# A nanobody against a Bacillales post-transcriptional regulator

The starting design is a 119-residue nanobody (VHH) modelled against a mostly helical site on a post-transcriptional regulator from Bacillales. All structures and effects described here are predictions from computation, and none has been checked by experiment.

Target sequence: MSEKELMRCIEDLCNIKAEEFRMYGYENVTGEQIWACVSENYRRGWPRLNRLVNDIMSLKANRFMNWLMLSVYKD

Starting design: EVQLVESGGGVVQPGGSLRLSCAASGSDLFFMDSAWYRQAPGKQRELVALIKSSGSTESADSVKGRFTISRVNAKDTVYLQMNSLRPEDTALYYCYMWQLGRGGEVEYWGQGTLVTVSS

Residues are numbered sequentially along each chain, without an antibody numbering scheme. In the binder's CDR1, F30 lies against target E11, C14, G31, E32 and W35, while F31 rests on target M7, I10 and W35. Binder S54 in CDR2 touches target Q33, and framework residue N73 hydrogen-bonds to target E32.

In CDR3, L100 sits against target Y42, R43, G45 and W46, and the backbone from L100 to R102 hydrogen-bonds with W46. Binder E105 forms a salt bridge with target R43. Like charges meet where binder D28 approaches target E11 and binder E58 approaches target D75.

Each variant is built on the running best, initially the starting design, and compared with it.

## The CDR2 edge and the surface around target W35

The predicted outcome of E58Q is no real change in binding. Binder E58 rests against target D75, one acid beside another, whereas the neutral glutamine only grazes it. Any relief from repulsion may be offset by the lost contact, or this edge may simply matter little. E58 stays.

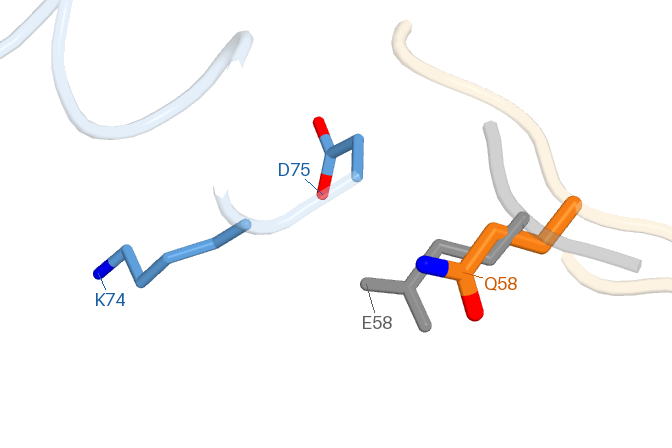
E58Q beside target K74 and D75, with the old side chain in gray, the new one in orange and target residues in blue. Here and below, any dashes link polar atoms that lie close in one sampled model; a bond that most other predictions lack is treated as absent in the text.

The F31T variant is set against the running best, and its predicted binding is far inferior. The phenylalanine covers a nonpolar patch formed by target M7, I10 and W35, and with threonine the binder has no reliable placement. A short, partly polar side chain probably cannot fill the space the ring occupies. F31 is retained.

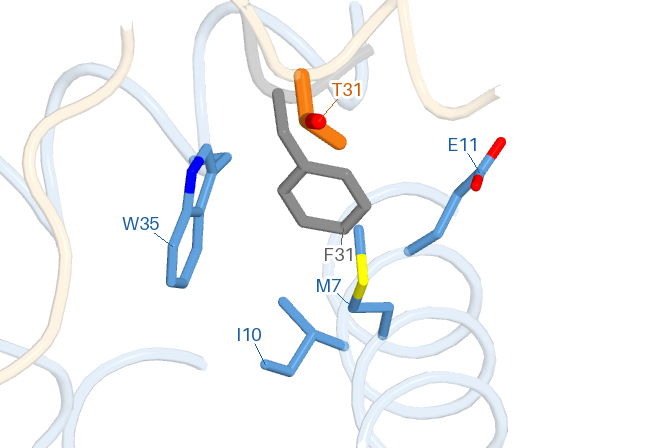
F31T laid onto the earlier design's pose, with target M7, I10, E11 and W35.

Computationally, the binder carrying S53K compares favorably with the running best. Serine hardly reaches target E32 and A36, but lysine lies against W35 and A36. Nearby, binder S54 exchanges its packing on target Q33 for a backbone hydrogen bond. The gain plausibly comes from lysine's long hydrocarbon stem covering nonpolar surface, since no salt bridge appears. S53K is carried forward.

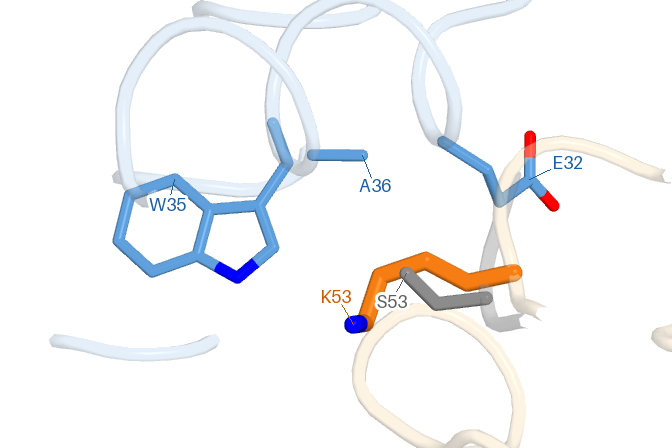
S53K with target E32, W35 and A36.

With F31M+G104D, the modelled interaction is severely undermined. The pair replaces the ring on target M7, I10 and W35 with a flexible chain, and adds an acid where a CDR3 glycine skims target R44 and G45. No dependable pose results. Losing the ring is a plausible cause given F31T, but the two changes cannot be separated, and both are dropped.

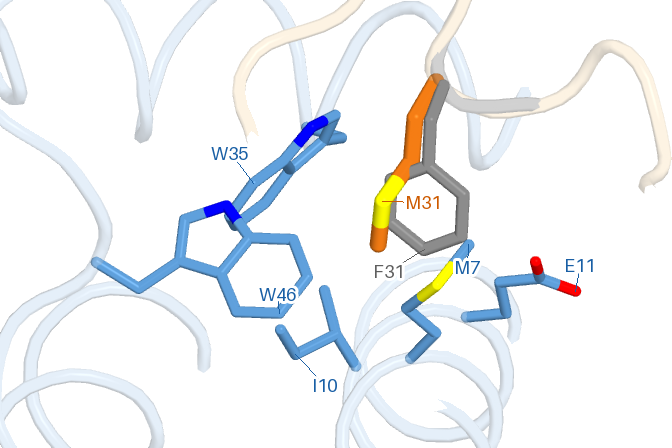
F31M with target M7, I10, E11, W35 and W46.

## CDR3 near target E3 and W46, and CDR1 near E11

In the model, the R102P variant looks like neither a better nor a worse binder than the running best. Proline keeps the arginine's packing on target E3 and W46, along with the backbone hydrogen bond to W46. Binder F31 shifts from target I10 toward E11 and W46. Position 102 apparently does not need a positive charge, but the change is not adopted here.

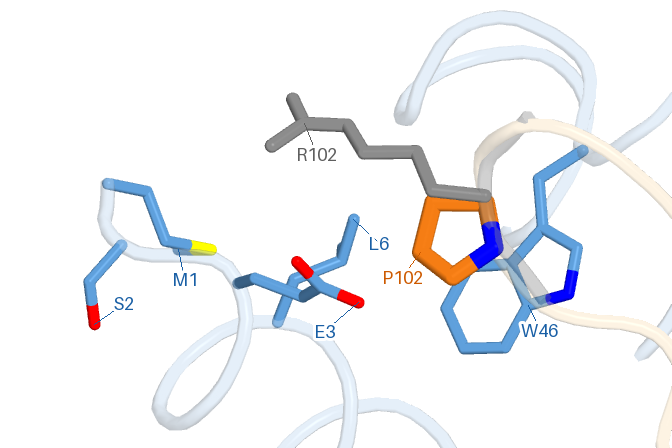
R102P with target M1, S2, E3, L6 and W46.

D28S, in the binder's CDR1, has a neutral influence on predicted binding. It removes the negative charge next to target E11 and leaves a serine that scarcely touches that residue. The repulsion seems to cost little, perhaps because water screens it. D28 stays.

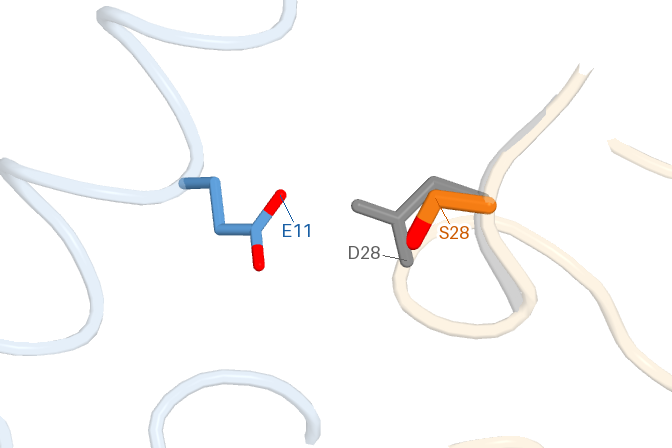
D28S beside target E11.

The outcome of R102S is a loss of predicted binding. Serine still touches target E3 and W46 and adds hydrogen bonds to E3, but the backbone hydrogen bond to W46 disappears. One reading is that a small polar residue covers the tryptophan less well than an arginine stem or a proline ring. The new hydrogen bonds do not compensate, and R102 stays.

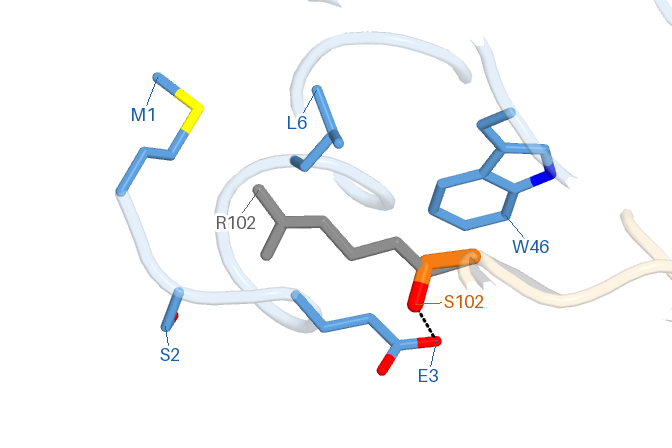
R102S with target M1, S2, E3, L6 and W46.

When the G101R variant is set against the running best, its computed binding proves superior. Glycine by now makes only glancing contact with target G45 and W46. Arginine reaches target E3 and forms a salt bridge, and binder R102 gains a backbone hydrogen bond to the same residue. A long side chain seems to engage surface that glycine leaves unused. G101R joins S53K in the running best.

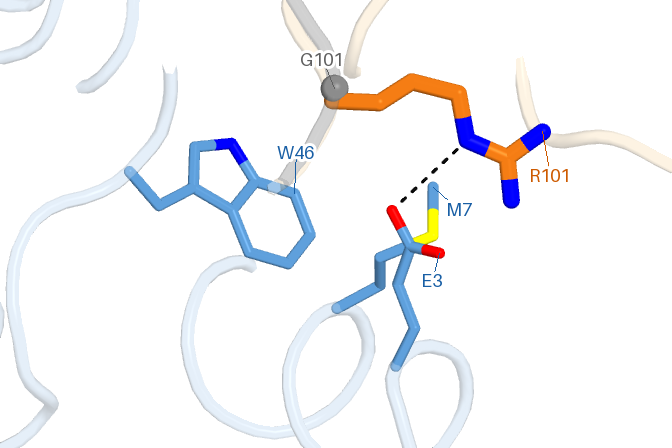
G101R with target E3, M7 and W46.

Computationally, the binder carrying D28K+K53S compares unfavorably with the running best. K28 turns the repulsion with target E11 into packing and a salt bridge, while the return to serine at 53 gives up the packing on target W35 and A36. Because S53K helps on its own, its reversal is the likelier cause, although D28K is not tested alone. Neither change is kept.

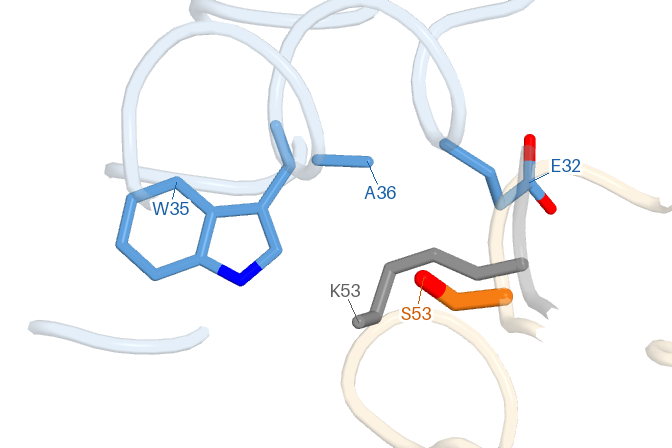
K53S with target E32, W35 and A36.

With R101L, the predicted strength of the interaction is undisturbed. Leucine gives up the salt bridge to target E3, packs against E3 and M7 instead, and makes a backbone hydrogen bond with target W46. Nonpolar contact can apparently stand in for the charge pair at this position. R101 remains in the running best.

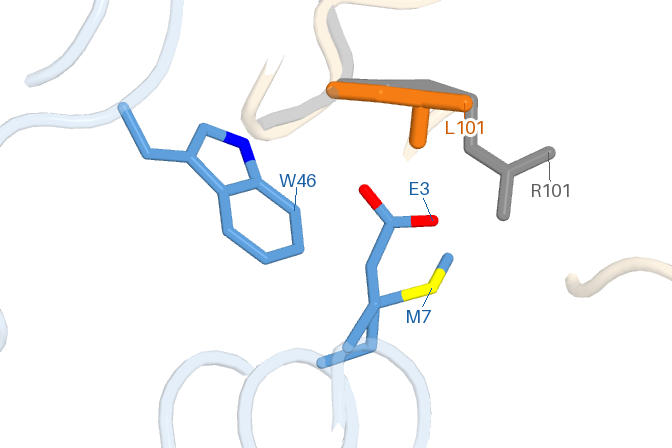
R101L with target E3, M7 and W46.

## CDR1 and CDR2 around target E11 and E32

The F30Y+E58I variant looks like a far worse binder than the running best in the model, with no convincing pose. Binder F30 is surrounded by target E11, C14, G31, E32 and W35, whereas E58 has no persistent contact at this stage. The added hydroxyl may not fit the ring's site, though a contribution from E58I cannot be excluded. Both are discarded.

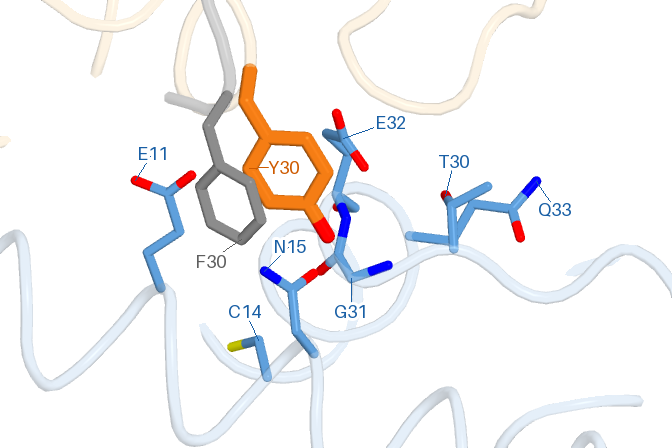
F30Y laid onto the earlier design's pose, with target E11, C14, N15, G31, E32 and Q33.

F30N+S56M, spanning CDR1 and CDR2, strongly disfavors predicted binding. A small polar amide replaces the ring between target C14 and W35, and methionine replaces a serine that just brushes target S71 and V72. The model cannot place this binder with confidence. Lost nonpolar packing at 30 would explain that, but so might extra bulk at 56. The running best is unchanged.

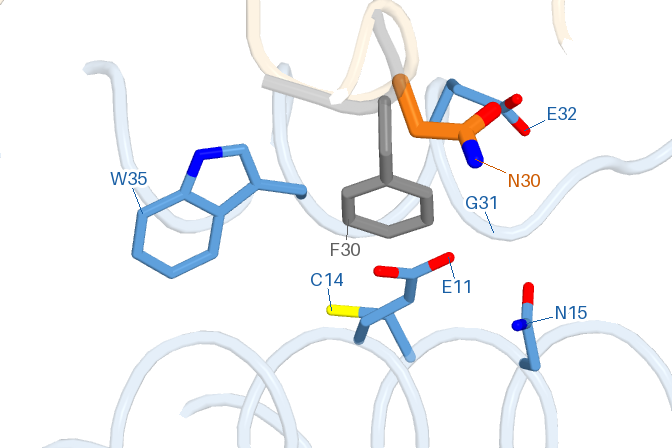
F30N laid onto the earlier design's pose, with target E11, C14, N15, G31, E32 and W35.

The predicted outcome of K53Y+R101W is a large loss of binding. Bulky aromatics replace both the lysine on target W35 and A36 and the arginine paired with target E3, and the binder's position becomes uncertain. Rigid rings may not fit where flexible chains do, but either change could be responsible. K53 and R101 stay.

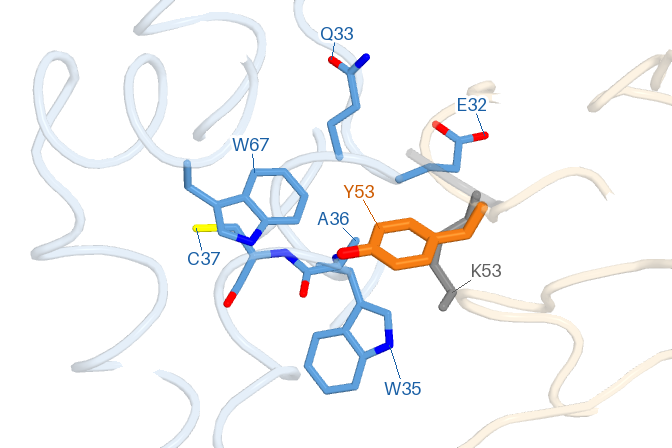
K53Y laid onto the earlier design's pose, with target E32, Q33, W35, A36, C37 and W67.

Set against the running best, the F30H+S56H variant has far inferior computed binding and no trustworthy pose. Histidine keeps a ring at 30, but a smaller and more polar one for the site by target C14 and W35. It also adds bulk at 56, near target S71 and V72. The pair is dropped. Every replacement of F30 comes with a second change, so the case for phenylalanine is consistent but indirect.

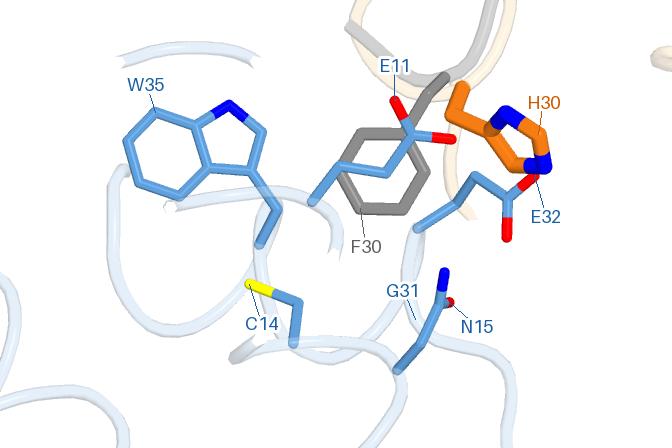
F30H laid onto the earlier design's pose, with target E11, C14, N15, G31, E32 and W35.

Computationally, the binder carrying D28S, now alongside R101, binds comparably to the running best. As before, serine removes the like charge beside target E11 and offers almost no contact in its place. D28 is again retained.

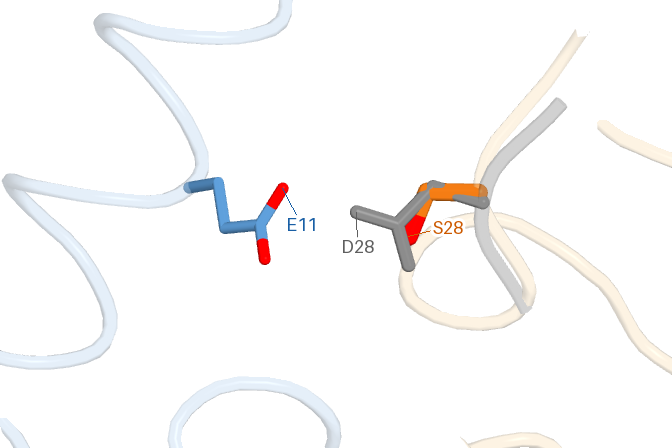
D28S next to target E11.

With S54L+R101K, the predicted interaction is badly undermined. Binder S54 makes a backbone hydrogen bond to target Q33 and R101 pairs with target E3, but the variant has no reliable pose. Lysine keeps the charge and leucine is tolerated at 101, so suspicion falls more on crowding by L54. That remains an inference, and neither change is kept.

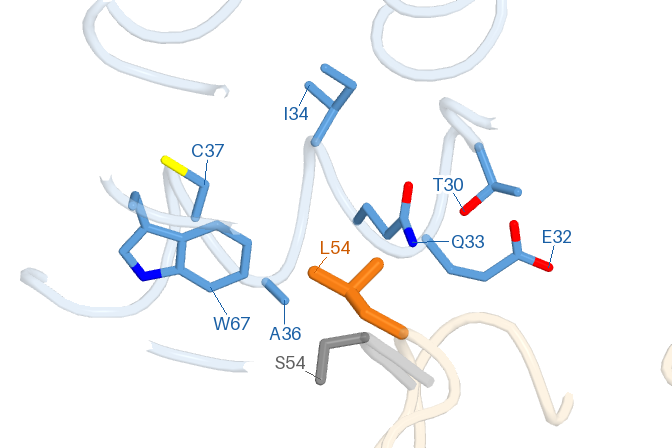
S54L laid onto the earlier design's pose, with target E32, Q33, I34, A36, C37 and W67.

## CDR3 along the target's W46 loop

The G104R variant is predicted to be a much worse binder than the running best. Glycine lightly touches target R44 and G45, while arginine finds no lasting contact. Binder L100 also loses its packing on target G45 and W46 and its backbone hydrogen bond to W46. The loop may need glycine's small size or flexibility, and a positive charge near target R44 could add repulsion. G104 stays.

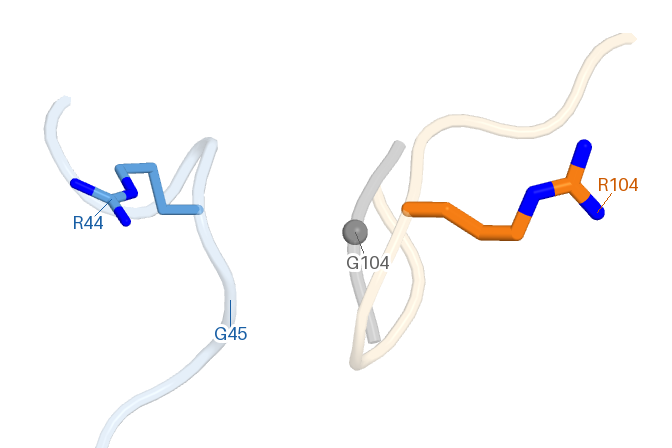
G104R with target R44 and G45.

R102P+E105I, within CDR3, favors predicted binding. Proline keeps the packing on target E3 and W46 but gives up the arginine's hydrogen bonds to target M1, E3 and W46. Binder E105 has already lost its starting salt bridge, and isoleucine makes no stable contact either. Elsewhere, binder F31 gains packing on target E11 and R101 on target M7. Binder L100 loses its G45 contact and backbone hydrogen bond but still rests on W46.

The contacts do not clearly explain the gain, though a stiffer loop might contribute. R102P alone is neutral on an earlier design and E105I is never tried alone, so the credit belongs to the pair. Both are carried forward.

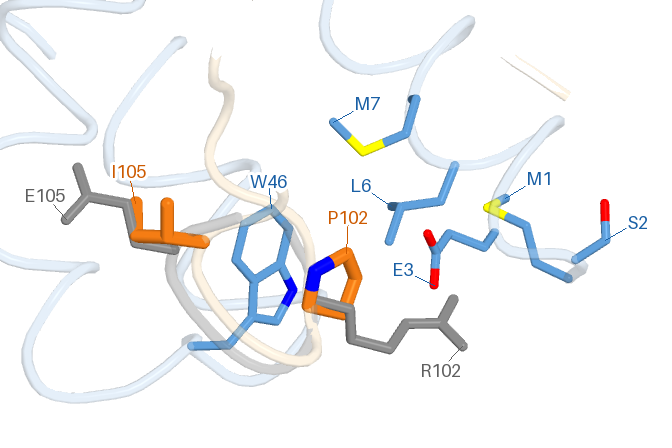
R102P+E105I, with target M1, S2, E3, L6, M7 and W46.

The predicted outcome of D28S+G103L is no real change in binding. Serine once more only grazes target E11, and neither glycine nor leucine at 103 holds a contact with the target. Position 103 seems to have room for a side chain without profiting from this one. Neither change is adopted.

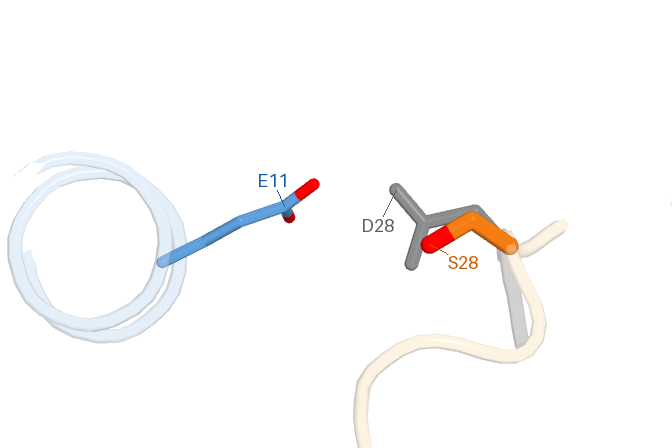
D28S near target E11.

## The assembled interface

The overall best design carries S53K+G101R+R102P+E105I. It is predicted to bind far better than the starting design, and its interface is modelled with confidence.

Final design: EVQLVESGGGVVQPGGSLRLSCAASGSDLFFMDSAWYRQAPGKQRELVALIKKSGSTESADSVKGRFTISRVNAKDTVYLQMNSLRPEDTALYYCYMWQLRPGGIVEYWGQGTLVTVSS

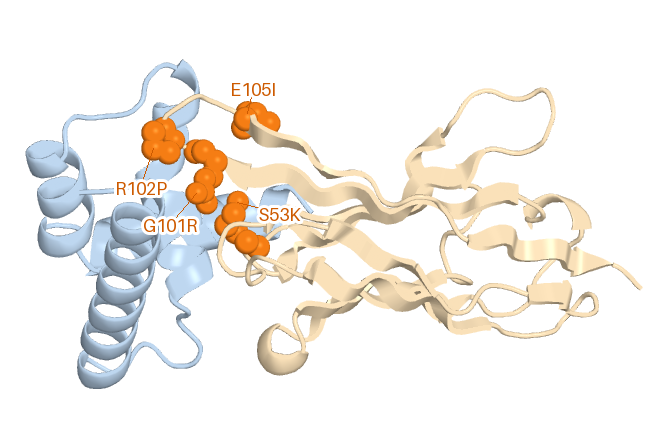
The whole final complex, with the target in pale blue, the binder in pale orange and the side chains that differ from the start as orange spheres.

## What this target wants from a binder

The predictions favor nonpolar cover around target W35. Binder F31 lies on M7, I10, E11 and W35, and F30 fills the neighboring site by C14, G31 and E32. Phenylalanine is the best-supported choice at both, most directly at 31. Lysine at 53 extends the cover across target E32, W35 and A36, while binder S54 and N73 supply hydrogen bonds to target Q33 and E32.

In CDR3, the predictions favor keeping L100 against target Y42, R43 and W46, with a side chain at 101 that reaches target E3 and M7. Arginine and leucine serve about equally there. Position 102 accepts arginine or proline against target W46, and proline is favored when paired with I105.

The changes most clearly disfavored are threonine at 31, serine at 102 and arginine in place of G104. Aromatics at 53 and 101 and larger residues at 54 and 56 also warrant caution, though they appear only in paired changes. Neutralizing the like charges at 28 and 58 brings no predicted gain, and a new salt bridge or hydrogen bond does not reliably make up for lost packing.